# Covering a Greasy Strand with Charged Neighbors: A Minibinder for Immunity Protein 45

Some protein surfaces ask a binder to do two things at once. This one offers a patch of hydrophobic side chains, which favor contact with other nonpolar groups, set among basic and acidic residues that favor opposite charges. A small binder has to bury the first kind without leaving the second kind poorly matched, and it has few residues to do it with.

The target is immunity protein 45 of a polymorphic toxin system from Cupriavidus; immunity proteins of this kind protect a bacterium from its own toxins. The binder is a 78-residue minibinder. No binder described here was made or tested: the structures are computed models, and every effect on binding is a prediction.

Target sequence: MMKIRKLLDIRERSIRYGSVFRVLGKWPYEPLVDFLLVYSPGCDRKSNLVVSTGHKAGLIMERLPLESSLEHGANGISTKWAISNWDEWIYPDCPIEDVFVID

Starting binder sequence: MDPKVRKKIDELVKDPRIKGFFEDWYDRAIEEKKKNPNYNEGDAWLAFIEVVRERGPGEFDEDEVDVIWFIMDFVANN

Predicted structure:
Amino acid sequence: MMKIRKLLDIRERSIRYGSVFRVLGKWPYEPLVDFLLVYSPGCDRKSNLVVSTGHKAGLIMERLPLESSLEHGANGISTKWAISNWDEWIYPDCPIEDVFVID
Amino acid sequence: MDPKVRKKIDELVKDPRIKGFFEDWYDRAIEEKKKNPNYNEGDAWLAFIEVVRERGPGEFDEDEVDVIWFIMDFVANN
């Protein structure tokens, strides 16, 4: 089942791997760009954001810190961490209130 | 509204409030496209965001998402 929700409206504790952050992009991205949340086994930073649309598709735009994960069987990143750290770690060029999650 | 878009909305959207959302978004996007020859996907999504701010909702189910993709594609190609 696929939904679209405002990031700020997500009530679940985690955002699962395979979820997409849809944002308003600034150059060099297209005006609309998606960042796919992926799991990278064998890496110190296991949670990565990969551009999944446009001419930059495939780019790892961010490798998220360990703090982004929930402990014990987390299948994604902490929602609270993502919201609190959006500007520092993810994509401040898109205001957080305009970020949508597709999952 | 283009009949193809009306049909898609009527087939997939049950909630009148959400139907009103799609009607408002579509009208807004099409009118702005008429004024801007360089209208793009980002502009259409910005219009979407504006209607969400004004009316909600902040969540769309699977059928409503299908309508979102249909309207985005329609605006981009027409």
């Amino acid at each position: 089942m696929m939904k679209i929700r405002k990031l700020l409206d997500i009530r679940e504790r985690s955002i699962r791997y395979g979820s997409v952050f849809r944002v308003l992009g600034k150059w060099p991205y297209e005006p609309l760009v998606d960042f796919l949340l992926v799991y990278s086994p064998g890496c110190d930073r296991k949670s990565n954001l990969v551009v999944s649309t446009g001419h930059k598709a495939g780019l790892i735009m961010e490798r998220l810190p360990l703090e982004s994960s929930l402990e014990h069987g987390a299948n994604g990143i902490s929602t609270k961490w993502a919201i609190s750290n959006w500007d520092e770690w993810i994509y401040p060029d898109c205001p957080i209130e305009d970020v949508f999650v597709i999952d | 509204m283009d009949p193809k878009v009306r049909k898609k909305i009527d087939e997939l959207v049950k909630d009148p409030r959400i139907k009103g959302f799609f009607e408002d978004w579509y009208d807004r996007a099409i009118e702005e496209k008429k004024k801007n020859p360089n209208y793009n996907e980002g502009d259409a999504w910005l219009a979407f965001i504006e209607v969400v701010r004004e009316r909600g909702p902040g969540e769309f189910d699977e059928d409503e998402v299908d309508v979102i993709w249909f309207i985005m594609d329609f605006v981009a190609n027409n």

In the starting model, the binder's third helix supplied most of the hydrophobic contact. Its Trp45 lay against target Arg22, Leu32 and Phe100, while Phe48, Ile49 and Val52 also met Phe100. Arg53 formed a salt bridge with target Asp98. In the loop that follows, Gly58 and Phe60 made backbone hydrogen bonds with target Lys6 and Ile4. On the fourth helix, Val65 and Trp69 reached Ile4. This design was the first parent.

## 1. Phenylalanine 48 to lysine, isoleucine 49 to valine, arginine 53 to lysine

All three mutations fell on helix 3. In the parent, Phe48 contacted target Phe100, Ile49 contacted Leu24, Asp98 and Phe100, and Arg53 paired with Asp98.

Predicted binding was greatly reduced, and the parent stayed in place. The model no longer gave a reliable position for the binder, so no new contacts can be read. Losing the aromatic ring at position 48 may have weakened the contact with Phe100, but the three mutations cannot be separated.

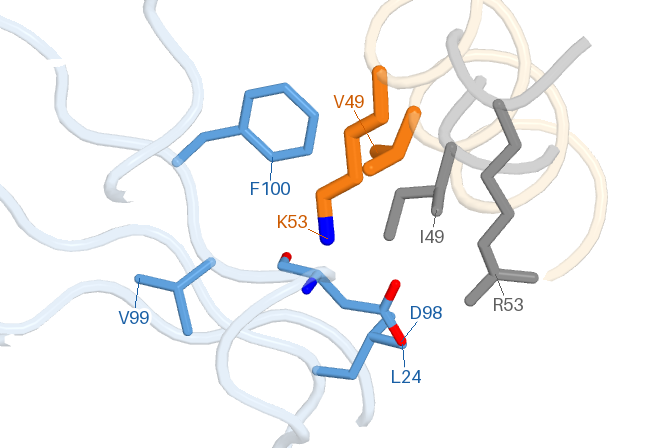
Binder mutations isoleucine 49 to valine and arginine 53 to lysine near target Leu24, Asp98 and Phe100, with old side chains gray, new ones orange and target residues blue; the candidate is laid onto the parent's pose. The close-ups each come from a single predicted structure, whose polar contacts are dashed; only those that persist from model to model count as bonds in the text.

## 2. Glycine 42 to methionine, tryptophan 45 to methionine, tryptophan 69 to phenylalanine

Gly42 sat at the edge of helix 3's contact, just reaching target Pro31 and Leu32. Trp45 covered Arg22, Leu32 and Phe100. Trp69, on helix 4, touched Ile4, Arg22 and Ile102.

This set was predicted to be very harmful, and the parent was kept. The binder's placement became uncertain. One plausible contributor is the loss of Trp45's broad aromatic surface, though the other two mutations may have mattered as well.

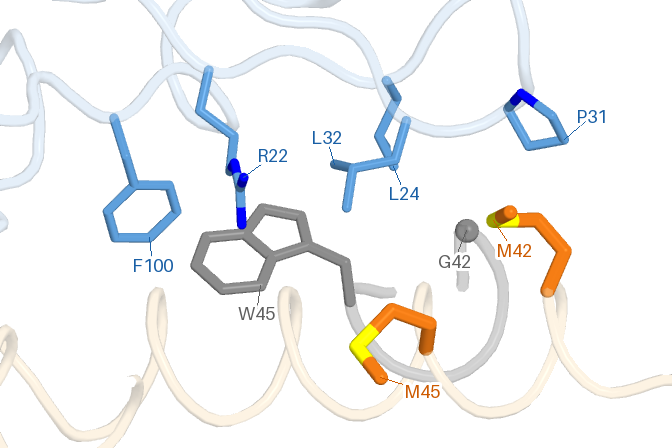
Binder mutations tryptophan 45 to methionine and glycine 42 to methionine near target Arg22, Leu32 and Phe100, with the candidate laid onto the parent's pose.

## 3. Asparagine 36 to aspartate

Asn36 sits in the loop before helix 3 and had no lasting contact with the target. The mutation exchanged a neutral side chain for a negatively charged one of similar size.

Predicted binding was greatly reduced, so the parent did not change. The modelled complex lost its dependable arrangement. The contacts do not explain this; a new charge could have disturbed the binder itself, but that is only a possibility.

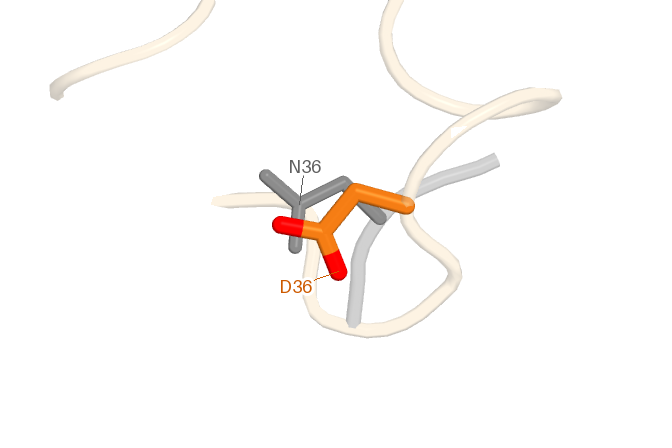
Binder mutation asparagine 36 to aspartate, laid onto the parent's pose, with no target residue close enough to be drawn.

## 4. Phenylalanine 60 to arginine, aspartate 61 to valine, isoleucine 68 to glutamate

Phe60, in the loop, made a backbone hydrogen bond with target Ile4. Its neighbor Asp61 came close to Met2 but made little contact, and Ile68 on helix 4 only grazed Ile4.

The combination was predicted to be strongly harmful, and the parent was retained. No trustworthy interface remained to compare. The mutations altered both charge and polarity at three nearby positions, and this candidate cannot show which of them did the damage.

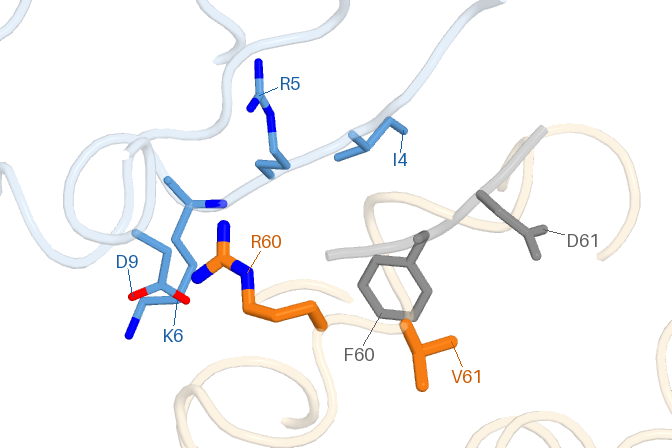
Binder mutations phenylalanine 60 to arginine and aspartate 61 to valine near target Ile4, Arg5, Lys6 and Asp9, with the candidate laid onto the parent's pose.

## 5. Glutamate 41 to isoleucine, glycine 58 to valine, isoleucine 68 to alanine

Glu41, near the start of helix 3, lightly touched target Leu32. Gly58 held a backbone hydrogen bond with Lys6, and Ile68 made slight contact with Ile4.

Predicted binding fell sharply, leaving the parent as it was. The contacts of the new residues could not be assigned with confidence. Valine adds bulk where glycine has no side chain, which may have interfered with the close approach to Lys6, but the other two mutations confuse the picture.

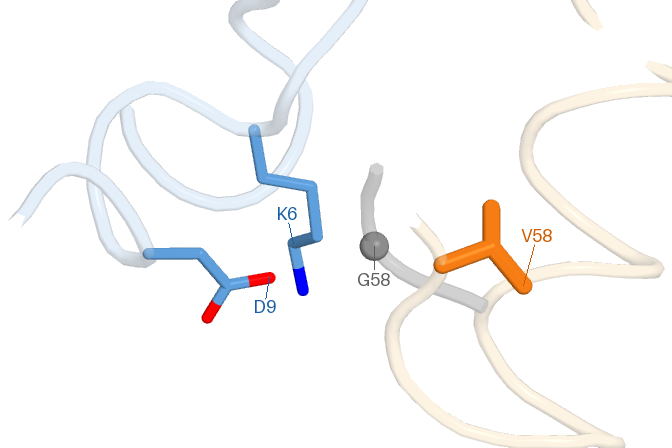
Binder mutation glycine 58 to valine near target Lys6 and Asp9.

## 6. Glutamate 41 to serine, glutamate 62 to lysine, isoleucine 68 to valine

Glu41 and Ile68 had the same light contacts as before, with target Leu32 and Ile4. Glu62, at the start of helix 4, was near Met1 and Met2 without gripping either.

The set was predicted to be very harmful, and its mutations were not carried forward. Again the model was unsure where the binder belonged. Two acidic residues were lost and one basic residue gained beside a target surface that already holds several basic side chains, so poorer charge matching is a reasonable suspicion, not an established cause.

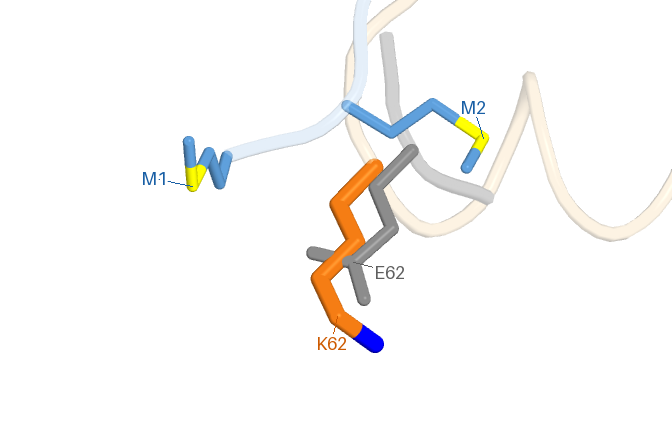
Binder mutation glutamate 62 to lysine near target Met1 and Met2.

## 7. Glycine 20 to alanine

Gly20 lies in helix 2, away from the interface, with no stable contact to the target. Alanine adds a single methyl group.

Predicted binding was greatly reduced, and the parent remained. The model lost confidence in the whole arrangement, although no direct contact had been altered. The interface gives no explanation; the added methyl group may crowd the binder's own structure.

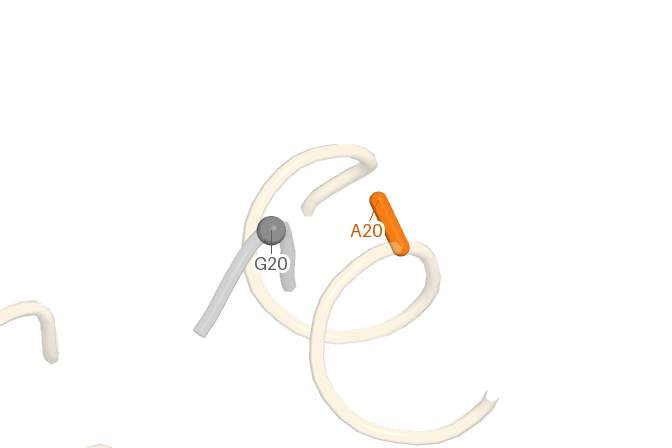
Binder mutation glycine 20 to alanine, laid onto the parent's pose, with no target residue close enough to be drawn.

## 8. Arginine 53 to valine

Arg53, toward the end of helix 3, formed the salt bridge with target Asp98. Here it was the only residue changed.

The mutation was predicted to be severely harmful, and the parent kept its arginine. No well-defined pose emerged. Valine has no charge to offer Asp98, so loss of the salt bridge is the likeliest reason.

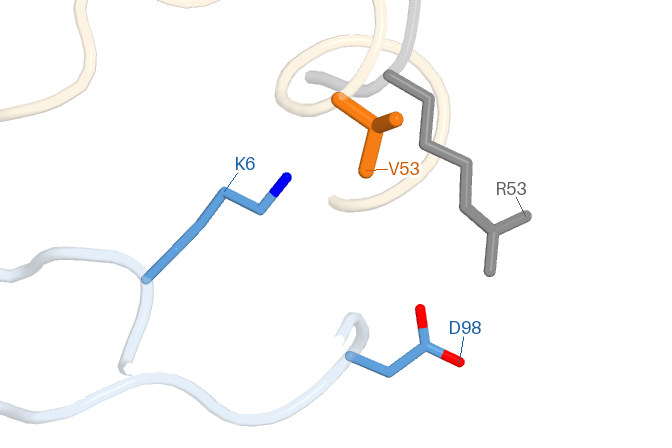
Binder mutation arginine 53 to valine near target Lys6 and Asp98.

## 9. Glycine 58 to lysine

Gly58 made its backbone hydrogen bond with target Lys6 from the loop after helix 3. This mutation placed a long, positively charged side chain at that position.

Predicted binding dropped by a large margin, so glycine stayed in the parent. The position of the new lysine relative to the target could not be trusted. As with valine at this position, added bulk may have been poorly tolerated where the two chains run close together.

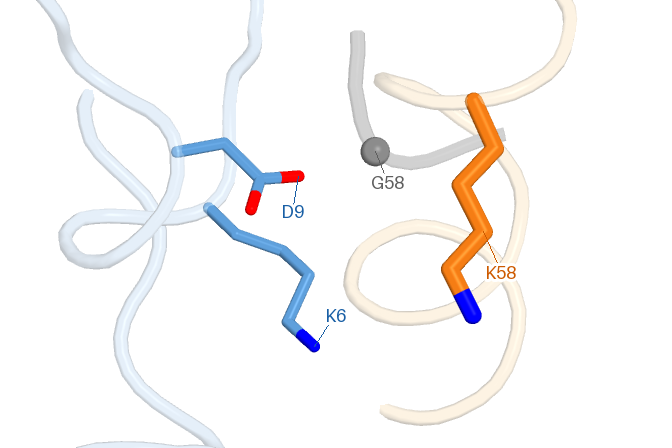
Binder mutation glycine 58 to lysine near target Lys6 and Asp9, with the candidate laid onto the parent's pose.

## 10. Glutamate 41 to glutamine, leucine 46 to glutamine, valine 65 to leucine

Glu41 and Leu46, both on helix 3, made minor contacts with target Leu32 and Leu24 respectively. Val65, on helix 4, rested against Lys3 and Ile4.

The three together were predicted to be very harmful, and the parent was unchanged. The computed interface was too uncertain to interpret. The set removed a charge, made a nonpolar position polar and enlarged another side chain; nothing here tells those effects apart.

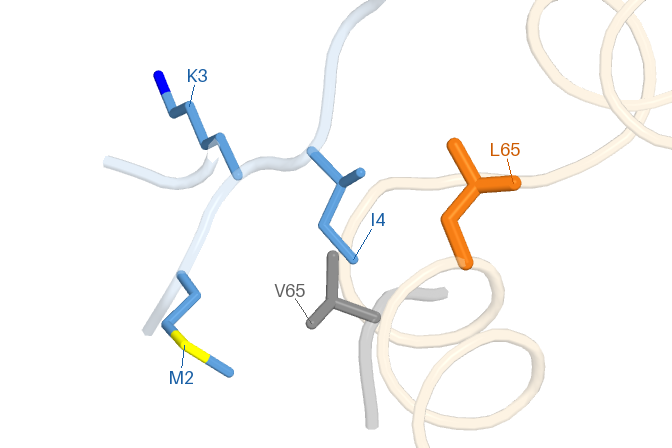
Binder mutation valine 65 to leucine near target Met2, Lys3 and Ile4.

## 11. Isoleucine 49 to valine, phenylalanine 60 to proline, glutamate 62 to glutamine

Ile49 bridged target Leu24, Asp98 and Phe100. Phe60 supplied the backbone hydrogen bond with Ile4, and Glu62 sat close to Met1 and Met2.

Predicted binding was again greatly reduced, and none of the three mutations was kept. The binder had no convincing modelled placement. Valine is smaller than isoleucine and could leave the hydrophobic patch less well filled, but the mutations at 60 and 62 are equally open to suspicion.

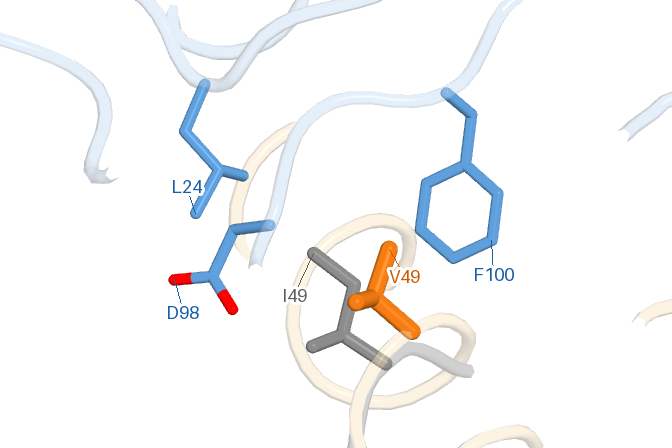
Binder mutation isoleucine 49 to valine near target Leu24, Asp98 and Phe100, with the candidate laid onto the parent's pose.

## 12. Valine 52 to leucine

Val52 contributed to helix 3's contact with target Phe100. Leucine is also nonpolar, but larger.

The mutation was predicted to be strongly harmful, and the parent retained valine. The model could not place the binder consistently. Since the hydrophobic character was preserved, the extra size is the more likely problem.

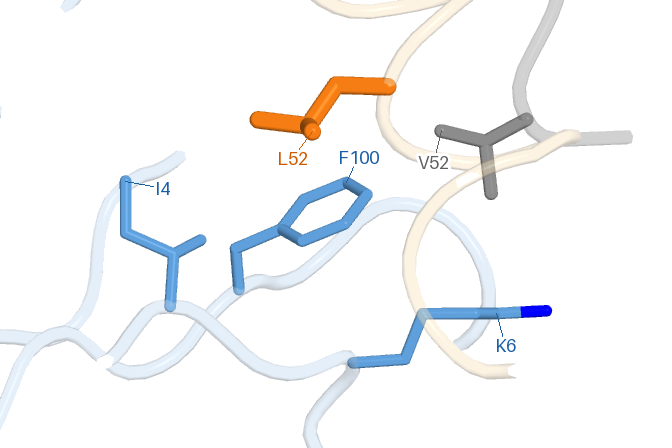
Binder mutation valine 52 to leucine near target Ile4, Lys6 and Phe100, with the candidate laid onto the parent's pose.

## 13. Aspartate 43 to serine, aspartate 63 to asparagine, tryptophan 69 to aspartate

Asp43 on helix 3 and Asp63 on helix 4 had no stable contacts with the target. Trp69, farther along helix 4, lay against target Ile4, Arg22 and Ile102.

Predicted binding was improved, and all three mutations were carried into a new parent. Ser43 and Asn63 still made no lasting contact, and Asp69 no longer touched the target. The contacts therefore do not explain the gain, and it belongs to the set as a whole. What can be said is that Trp69's contacts were not essential in this combination.

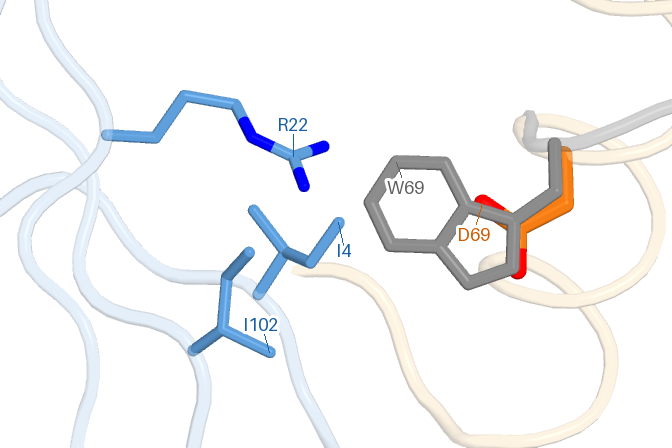
Binder mutation tryptophan 69 to aspartate near target Ile4, Arg22 and Ile102.

## 14. Phenylalanine 60 to leucine

In the new parent, Phe60 still formed its backbone hydrogen bond with target Ile4. The mutation replaced an aromatic side chain with a smaller, branched nonpolar one.

It was predicted to be helpful, and Leu60 joined the parent. The backbone hydrogen bond remained, and the leucine side chain now rested on Ile4 too. Elsewhere, Trp45 gained contact with Ile4, and Glu59 met Lys3 and formed a salt bridge with Arg5, while Gly58 lost its hydrogen bond with Lys6. The smaller side chain may simply fit better beside Ile4.

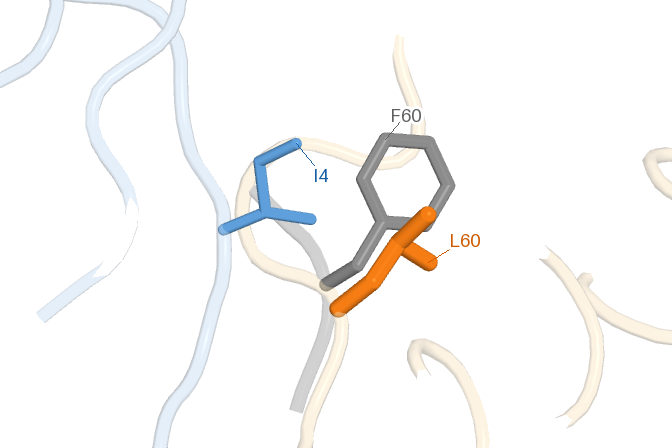
Binder mutation phenylalanine 60 to leucine near target Ile4.

## 15. Isoleucine 49 to leucine

Ile49 continued to touch target Leu24, Asp98 and Phe100. Leucine has the same number of atoms and is similarly nonpolar, but branches at a different point.

Predicted binding was greatly reduced, and isoleucine stayed. Yet Leu49 touched the same three target residues, and Glu59 gained contact with Arg5. The list of contacts does not account for the loss; a difference in side-chain shape is one possible reason.

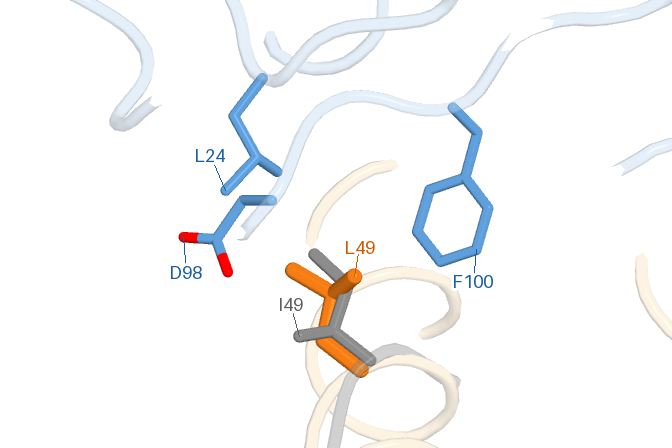
Binder mutation isoleucine 49 to leucine near target Leu24, Asp98 and Phe100.

## 16. Tryptophan 45 to tyrosine, arginine 53 to lysine, glutamate 62 to lysine

Trp45 now touched target Ile4, Arg22, Leu24, Leu32 and Phe100. Arg53 retained its salt bridge with Asp98, and Glu62 rested against Met1.

This group was predicted to be very harmful, and the parent was left alone. The new side chains had no reliable modelled contacts. Lysine keeps the positive charge at position 53, so loss of charge there is not the explanation, and the group does not reveal which mutation was decisive.

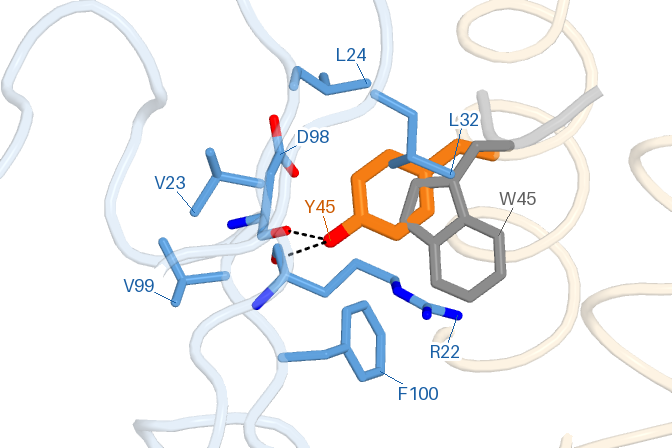
Binder mutation tryptophan 45 to tyrosine, from the three-mutation candidate, near target Arg22, Leu24, Leu32 and Phe100.

## 17. Tryptophan 45 to tyrosine

This candidate carried the tyrosine mutation alone. The parent's Trp45 had the same five target neighbors: Ile4, Arg22, Leu24, Leu32 and Phe100.

Predicted binding was greatly reduced, so tryptophan remained in the parent. The pose was no longer dependable. Tyrosine is aromatic, but it is smaller and more polar than tryptophan, and probably covers this largely hydrophobic patch less well.

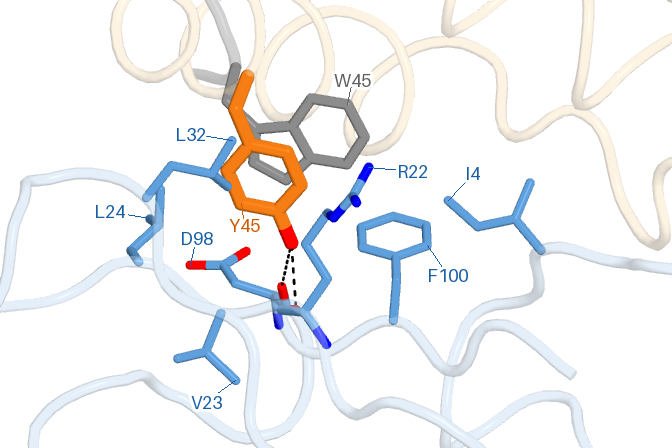
Binder mutation tryptophan 45 to tyrosine, made alone, near target Ile4, Arg22, Leu24, Leu32 and Phe100.

## 18. Phenylalanine 48 to methionine, glycine 58 to threonine, glutamate 59 to aspartate

Phe48 lay against target Phe100. Gly58 had only slight contact with Ile4 and Arg5, while Glu59 touched Lys3 and formed a salt bridge with Arg5.

The combination was predicted to be severely harmful, and the parent did not change. No secure interface could be modelled. Aspartate keeps the negative charge but is shorter, so it may reach Arg5 less easily; the mutations at 48 and 58 could matter just as much.

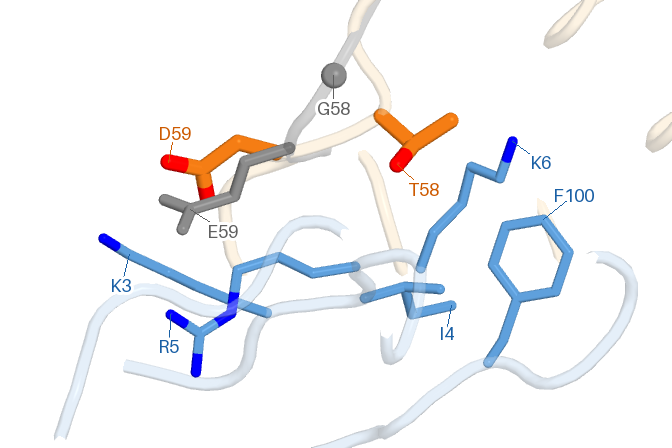
Binder mutations glutamate 59 to aspartate and glycine 58 to threonine near target Lys3, Arg5 and Lys6.

## 19. Leucine 46 to arginine

Leu46, on helix 3, was in contact with target Leu24. The mutation exchanged a compact nonpolar side chain for a long one ending in a positive charge.

Predicted binding was improved, and Arg46 became part of the parent. It still lay against Leu24. The nonpolar portion of arginine's side chain can probably preserve that contact while its charged end stays in water.

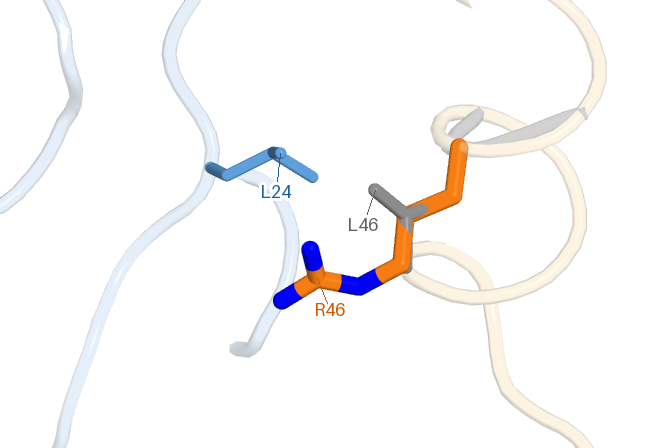
Binder mutation leucine 46 to arginine near target Leu24.

## The final design

The last parent was also the best design overall, with predicted binding much improved over the start. It carries five mutations: aspartate 43 to serine, leucine 46 to arginine, phenylalanine 60 to leucine, aspartate 63 to asparagine and tryptophan 69 to aspartate.

Final binder sequence: MDPKVRKKIDELVKDPRIKGFFEDWYDRAIEEKKKNPNYNEGSAWRAFIEVVRERGPGELDENEVDVIDFIMDFVANN

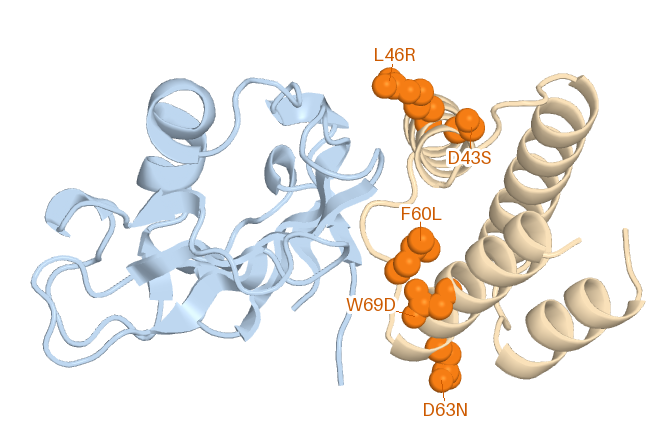
The whole final complex, with the target in pale blue, the binder in pale orange and the side chains that differ from the start shown as orange spheres.

## What this target wants from a binder

The predictions favor a hydrophobic helix face against target Leu24, Leu32 and Phe100. Position 45 is best filled by tryptophan: tyrosine alone was predicted to be very harmful, and methionine fared no better within a group. Position 49 favors isoleucine over leucine, and position 52 favors valine over leucine, so being nonpolar is not enough; size and shape seem to count. Phenylalanine at 48 is a sensible choice against Phe100, though its replacements were only tested alongside other mutations.

Charge matters around that patch. Arginine at 53 pairs with target Asp98, and valine there was predicted to be strongly harmful. Lysine failed only in groups, so its own effect is unknown. Glutamate at 59 suits target Lys3 and Arg5, with the same caution about its shorter relative, aspartate.

In the loop, the predictions favor glycine at 58 and leucine at 60, beside target Ile4. At 46, arginine was preferred to leucine, which suggests that a long side chain can touch Leu24 without being wholly nonpolar. Tryptophan at 69 proved dispensable, at least alongside the mutations at 43 and 63.

What to avoid is a smaller or more polar replacement for Trp45, an uncharged residue at 53, and a bulky side chain at 58. Asn36 and Gly20 deserve care as well: neither touches the target, yet changing either was predicted to be very harmful, for reasons the interface does not show.